# Mutating a minibinder against an Acinetobacter DUF4377 domain-containing protein

Target, the Acinetobacter DUF4377 domain-containing protein: MMRVAYFTAFMLGLMSLMAGCQSTQQVVNSYKLLQPRSATNLETTYLSCASSIACEFARVDDVLVINENTHWPTKDAIERGLLRLEGSLFSRHHQYGLSLIPGEHEVVVRFYPVTNERMESFHLIHKFMAGQTYKLAMYRQKIQGNRSLLNVAIPGPLCVDLLQNDVVLRRFCRPFDAMTGMGEFVEQKV

Starting binder: MDDDDRMIENAIERIKEYAAEADDDDDDEEIAEAAAALLAMPPEDRPAAARHLRILLAYRKLQRQ

The predicted pose of the binder on its target:
Amino acid sequence: MMRVAYFTAFMLGLMSLMAGCQSTQQVVNSYKLLQPRSATNLETTYLSCASSIACEFARVDDVLVINENTHWPTKDAIERGLLRLEGSLFSRHHQYGLSLIPGEHEVVVRFYPVTNERMESFHLIHKFMAGQTYKLAMYRQKIQGNRSLLNVAIPGPLCVDLLQNDVVLRRFCRPFDAMTGMGEFVEQKV
Amino acid sequence: MDDDDRMIENAIERIKEYAAEADDDDDDEEIAEAAAALLAMPPEDRPAAARHLRILLAYRKLQRQ
């Protein structure tokens, strides 16, 4: 009895090890099969974030997307097919985005430019055109020319670019506020 | 030791609990291997990979309803 159970457990362990490489490929394939067809509307447009600064979609119009505390997608966002995955779990490009019906949307995005505990909320209202690919990219703008005597002590503005097909379409910047580190993004001329 | 590593391990355990609700043995093995792959990644890539996995699992749960 005990010898048979030990042999059986050993053989099961061996089969798991031999299936390791194949199981990795099966996991990738399963994720592709489970990825929703946002093709419930073939006329959708796509909005993603640049990968250099972590970002998380909070809300589209009246639909909550990803919970701020759990980081799980909401049931409503999943049922609507709002989230689309790009790439695979095993690549270094774990991108995701919103699949939007063309038209005007209010999009709220959480950026984490410093740490996962220092969230920057960004609000965008934009008319998204069919068949276009959009990206949001946050960065700290470098200050040139008009430096104070303490240039190193005053960081430049925090900016978010909206790109359409990799071309900057709109830019929003917030000056550094040493008192709070907070302010409102103001649209700039591109 | 790291708070980020502990948070990721807790998330993986919750993912396994979510998969167990699905009552599919093949899914359990695949999810366990996905969790192992997540931990094998560089730490800086793990948060994005975990988000990718959470979205995938949420869609999987919807399709089983």

All structures and outcomes here are computed predictions, with no affinity measurements behind them.

Mutant 1. What does I55R, in the binder's third helix, do to the template (the best design so far, initially the starting binder)? Prediction: affinity is far lower, and no reliable pose emerges. Ile55 rests against target Leu83, Leu85 and Tyr96, a hydrophobic patch that probably cannot accommodate a long, charged arginine.

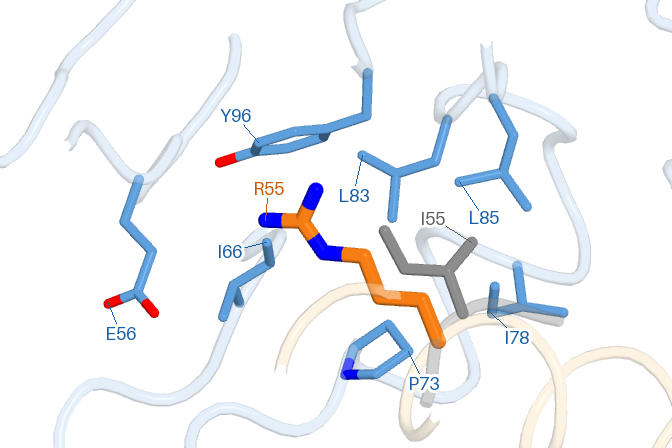
I55R overlaid on the template's pose near target Leu83, Leu85 and Tyr96, with the old side chain gray, the new one orange and target residues blue. Each close-up shows one of several predicted models, with close polar atoms joined by dashes; the description keeps to bonds found in a majority of the models.

Mutant 2. How does A11L/A37Y/H52Y fare, with one mutation in each helix? Prediction: the score is about level, so the template stays. Leu11 reaches target Trp72, Tyr37 keeps alanine's contact with target Phe90, and Tyr52 adds a hydrogen bond to the target's Gly87 backbone. Losses elsewhere, including binder Asp45's salt bridge to target Arg92, may offset these gains.

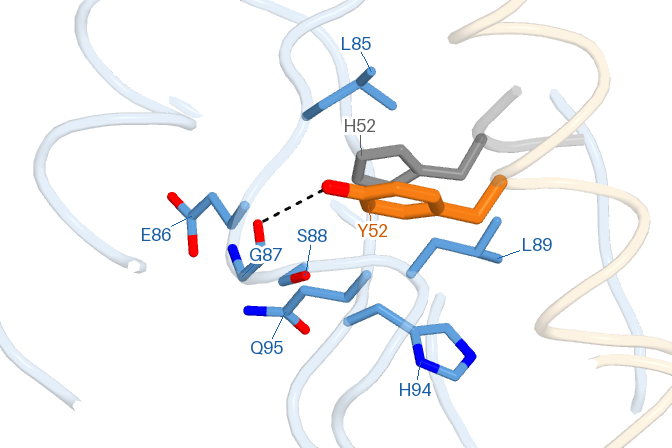
H52Y among target Leu85, Gly87, Leu89, His94 and Gln95.

Mutant 3. What follows from I55A/R60V, both in helix 3? Prediction: the modelled interface deteriorates sharply, leaving no dependable pose. Arg60 has no steady target contact, so the likelier cause is that alanine is too small to cover Ile55's hydrophobic patch, although the mutations are not separated.

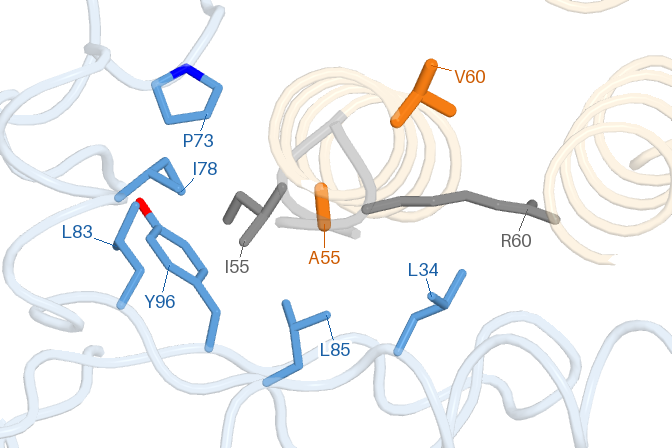
I55A/R60V overlaid on the template's pose, with target Leu34, Leu83, Leu85 and Tyr96.

Mutant 4. What about A11L alone, in helix 1? Prediction: affinity is higher, and this becomes the template. Ala11 makes no lasting contact, whereas leucine lies against target Trp72. Covering that aromatic ring apparently outweighs the loss of binder His52's contact with target Ser88 and binder Arg54's hydrogen bond to the target's His71 backbone.

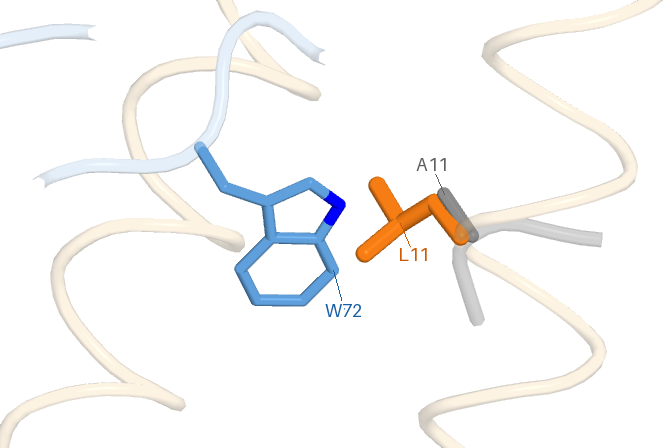
A11L beside target Trp72.

Mutant 5. How does H52Y/R54M, in helix 3, compare? Prediction: it is inferior by the score and is dropped. His52 touches target Leu85 and Leu89; tyrosine also reaches Ser88, His94 and Gln95 and hydrogen-bonds to the backbone of Glu86 and Gly87. Met54 retains arginine's contacts with target His71 and Trp72. The pose shifts, but the contacts do not explain the decline.

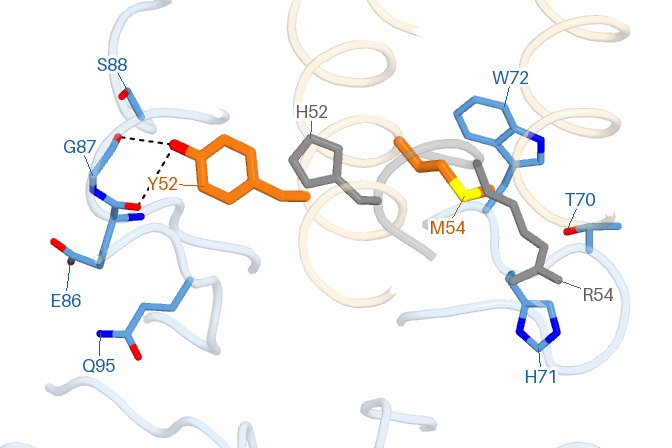
H52Y/R54M with target His71, Trp72, Glu86, Gly87 and Gln95.

Mutant 6. What is the effect of D3L, near the start of helix 1? Prediction: affinity is essentially unchanged, and the template stands. Asp3 sits near the like-charged target Glu117, and leucine replaces this pairing with a packing contact. The repulsion seemingly costs little.

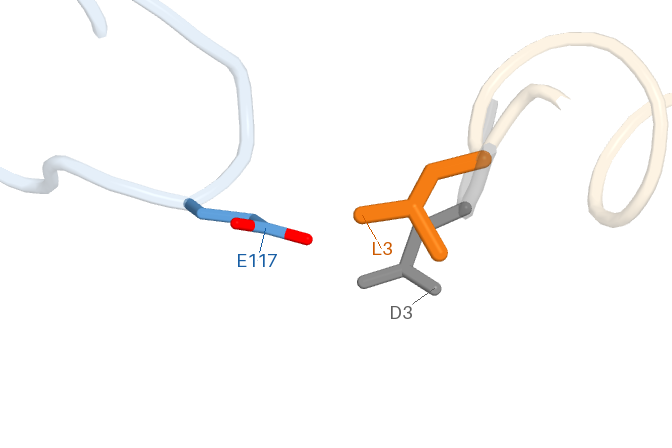
D3L beside target Glu117.

Mutant 7. And D2T/D45E, in the opening loop and helix 3? Prediction: the modelled interface holds about steady, so neither mutation is kept. Position 2 has no steady contact with either side chain. Asp45 now only grazes target Arg92, so little is lost when glutamate makes no lasting contact.

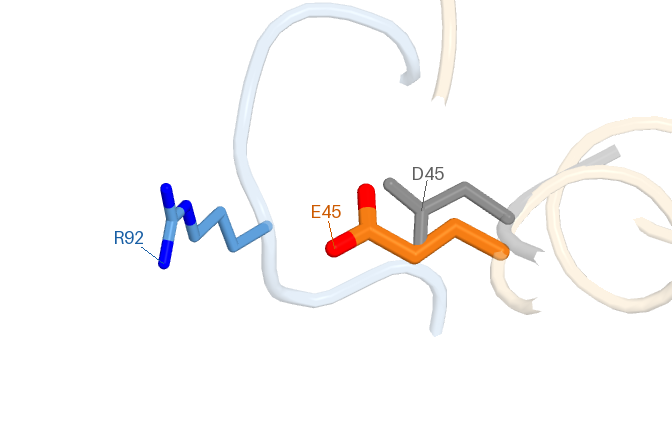
D45E with target Arg92.

Mutant 8. What happens with L56E, in helix 3? Prediction: the modelled interface improves, giving a new template. Leu56 leans on target Leu34, while glutamate merely brushes target Leu85. The binder moves, and its His52 gives up target Leu89 but gains a hydrogen bond to the target's Glu86 backbone. The benefit may come from this repositioning more than from glutamate's own contact.

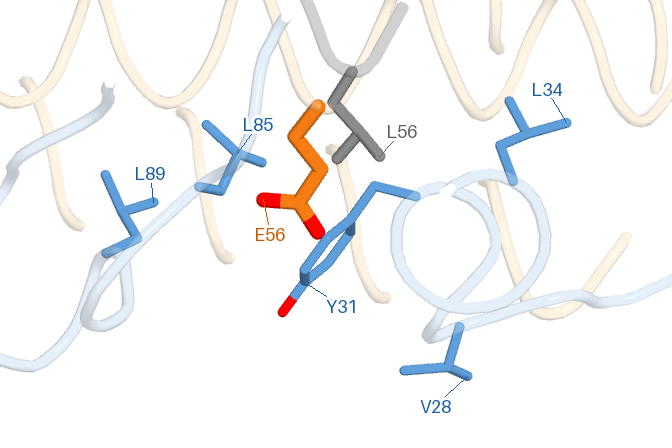
L56E near target Tyr31, Leu34, Leu85 and Leu89.

Mutant 9. How does R51E/H52N/R54S, all in helix 3, perform? Prediction: affinity is much lower, with no trustworthy pose. In the template, Arg51 contacts target Tyr96, His52 contacts target Leu85, His94 and the Glu86 backbone, and Arg54 contacts target His71 and Trp72. Smaller polar or acidic side chains probably cover these rings poorly, but no single mutation can be blamed.

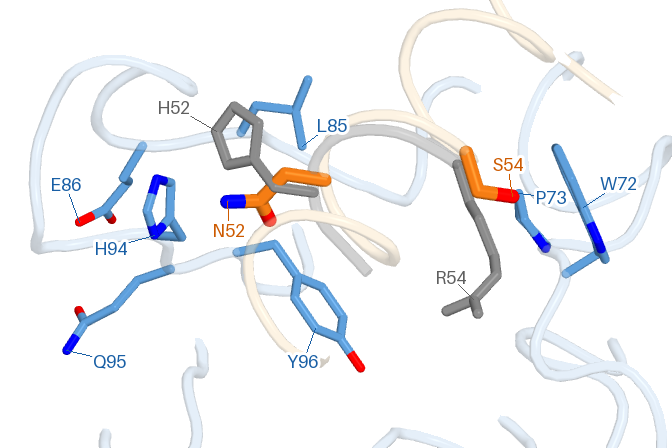
H52N/R54S overlaid on the template's pose near target Trp72, Leu85, Glu86 and His94.

Mutant 10. What comes of E56S, in helix 3? Prediction: the score is inferior, so binder Glu56 stays. Where glutamate skims target Leu85, serine skims Leu33, Leu34 and Gln35 as well, without packing firmly. The pose moves and binder Asn10 loses its hydrogen bond to target Trp72, suggesting that position 56 affects how the whole binder sits.

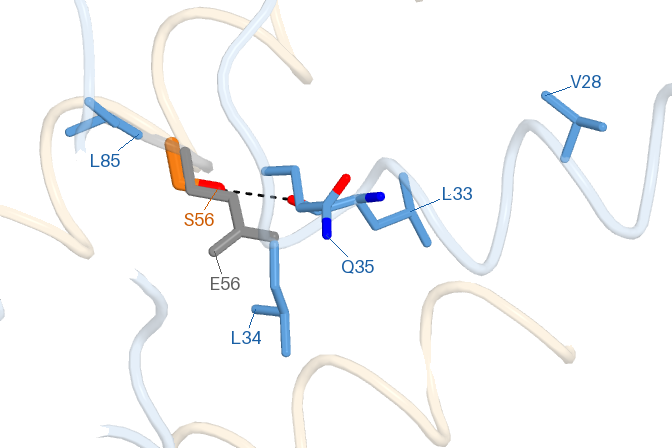
E56S near target Leu33, Leu34, Gln35 and Leu85.

Mutant 11. Where does A34K/R54M, in helices 2 and 3, land? Prediction: affinity is higher, and both mutations join the template. Ala34 hardly reaches target Leu89, whereas lysine lies against Leu89 and Phe90, presumably through its long hydrocarbon stem. Met54 keeps arginine's contacts with target His71 and Trp72. In the shifted pose, binder Asp3 leaves target Glu117, and both it and binder Arg51 hydrogen-bond to target His71. Neither mutation can be credited separately.

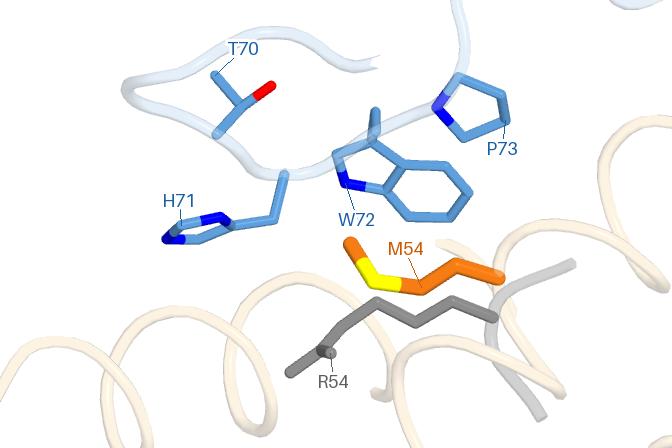
R54M beside target Thr70, His71, Trp72 and Pro73.

Mutant 12. What does A37Y/Q63A do, in helix 2 and near the binder's end? Prediction: the modelled interface deteriorates severely, and no convincing pose is found. Ala37 contacts target Phe90, and Gln63 contacts target Leu34. Mutant 2 tolerates Tyr37, which casts suspicion on shortening Gln63, though the template has since changed.

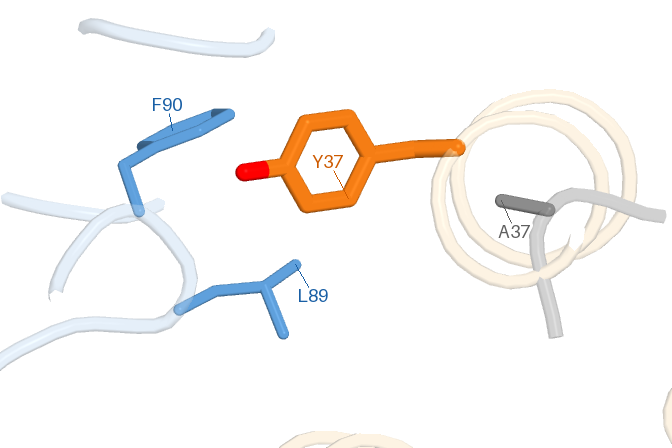
A37Y with target Leu89 and Phe90.

Mutant 13. How about I55K/A58L, a turn apart on helix 3? Prediction: it is far inferior by the score and has no reliable pose. Ile55 meets target Pro73, Leu83, Leu85 and Tyr96, and Ala58 meets target Ile78. Lysine would bring a charge into the patch that disfavors arginine, and leucine may add crowding.

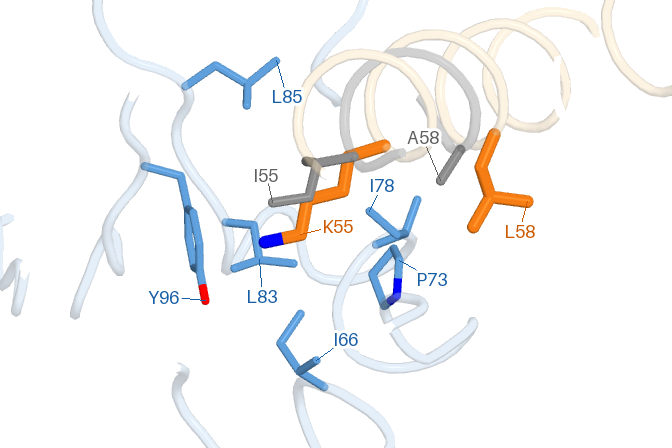
I55K/A58L overlaid on the template's pose near target Pro73, Ile78, Leu83, Leu85 and Tyr96.

Mutant 14. What results from A37Y/D45E/H52Y, in helices 2 and 3? Prediction: the modelled interface improves, and all three are carried forward. Tyr37 adds target Leu89 to alanine's Phe90 contact, and binder Glu33 also reaches Phe90. Tyr52 keeps histidine's contacts and adds target Leu89 and a hydrogen bond to the Gly87 backbone. Glu45 loses aspartate's faint touch on target His94. Fuller coverage of this target loop plausibly helps, though mutants 2, 5 and 12 show that these tyrosines guarantee no gain.

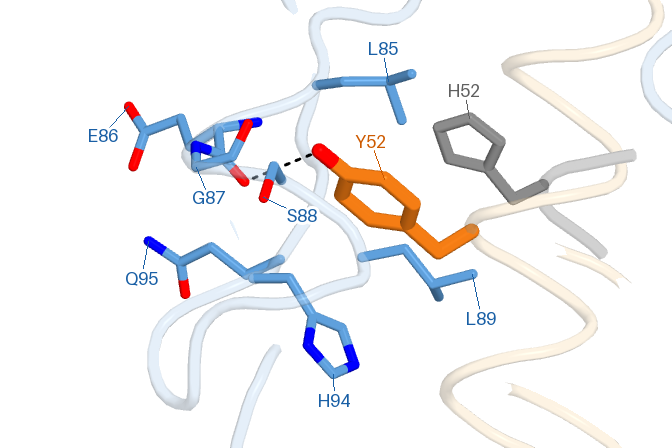
H52Y with target Leu85, Glu86, Gly87, Ser88, Leu89 and His94.

Mutant 15. What is the outcome of L62F, late in helix 3? Prediction: affinity is much lower, so leucine stays. Leu62 fits against target Ile78 and Glu79, whereas phenylalanine meets Lys75 and Ile78. The bulkier ring seems to displace the binder, whose Asp3 and Asn10 lose their hydrogen bonds to target His71 and Trp72, while its Glu33 leaves target Phe90.

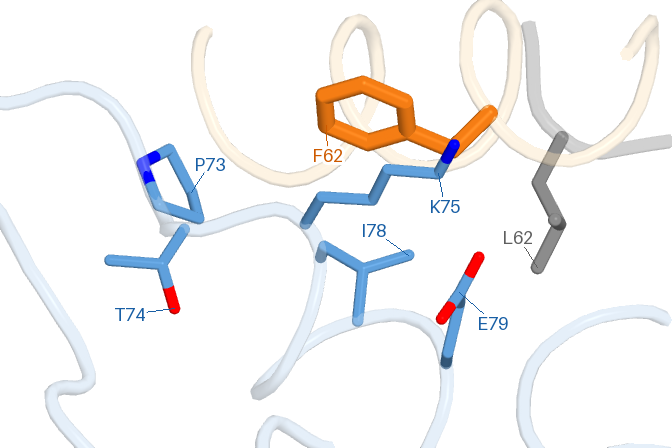
L62F near target Lys75, Ile78 and Glu79.

Mutant 16. How does D27S/Y37K/A49N, across helices 2 and 3, do? Prediction: the score is far inferior, with no dependable pose. Asp27 has no steady contact, and Ala49 only brushes target Leu89 and His94. Removing Tyr37's ring from target Leu89 and Phe90 is the likeliest cause, although it is not tested alone.

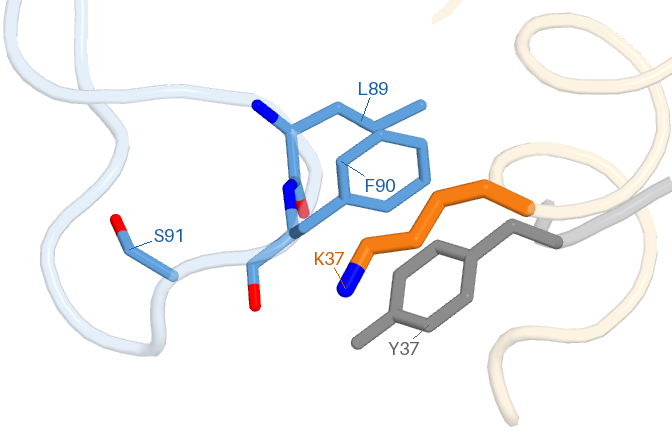
Y37K overlaid on the template's pose beside target Leu89, Phe90 and Ser91.

Mutant 17. What does M41A/E56D bring, in a loop and helix 3? Prediction: affinity is far lower, and the pose is unresolved. Binder Glu56 now packs against target Leu34 and Leu85, and the shorter aspartate may hold its charge too close to them. Met41 has no lasting target contact but could support the binder's fold, so the cause is uncertain.

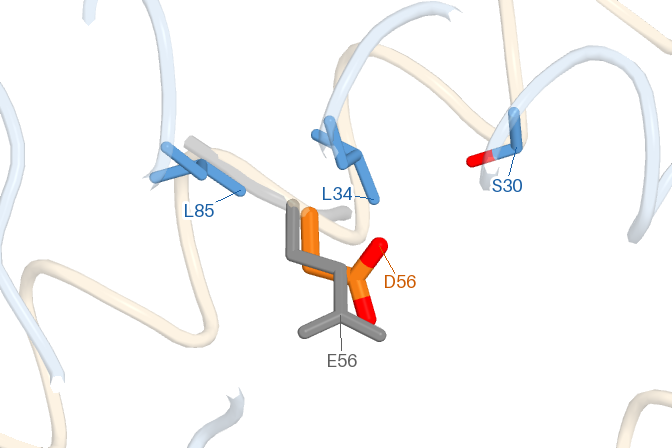
E56D overlaid on the template's pose near target Ser30, Leu34 and Leu85.

The best design overall is mutant 14, carrying A11L/A34K/A37Y/D45E/H52Y/R54M/L56E. Its interface is confidently modelled, and its predicted affinity is far higher than the starting binder's.

Final binder: MDDDDRMIENLIERIKEYAAEADDDDDDEEIAEKAAYLLAMPPEERPAAARYLMIELAYRKLQRQ

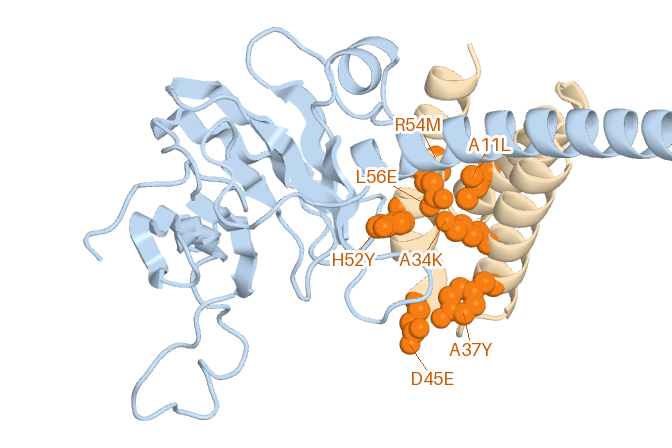
The final complex, with the target pale blue, the binder pale orange and side chains that differ from the start as orange spheres.

The predictions favor a binder whose third helix fits closely against the target's hydrophobic surface. Binder Ile55 covers target Leu83, Leu85 and Tyr96, while Ala58, Tyr59 and Leu62 gather around target Ile78, with Tyr59 also hydrogen-bonding to the Leu83 backbone. At binder position 56, glutamate is preferred to leucine or serine.

On one flank, the models favor nonpolar cover for target Trp72 from binder Leu11, joined by Met54, alongside hydrogen bonds from Asn10 to Trp72 and from Asp3 and Arg51 to target His71. On the other, they favor long or aromatic side chains, binder Lys34, Tyr37 and Tyr52, around target Leu89 and Phe90, with Tyr52 also bonding to the loop's backbone. Support for these three and Met54 comes only from combined mutations.

The predictions argue most directly against arginine at binder position 55 and phenylalanine at 62. Combined mutants also caution against lysine or alanine at 55, aspartate at 56, lysine at 37, and shortening Gln63 or positions 51, 52 and 54 together.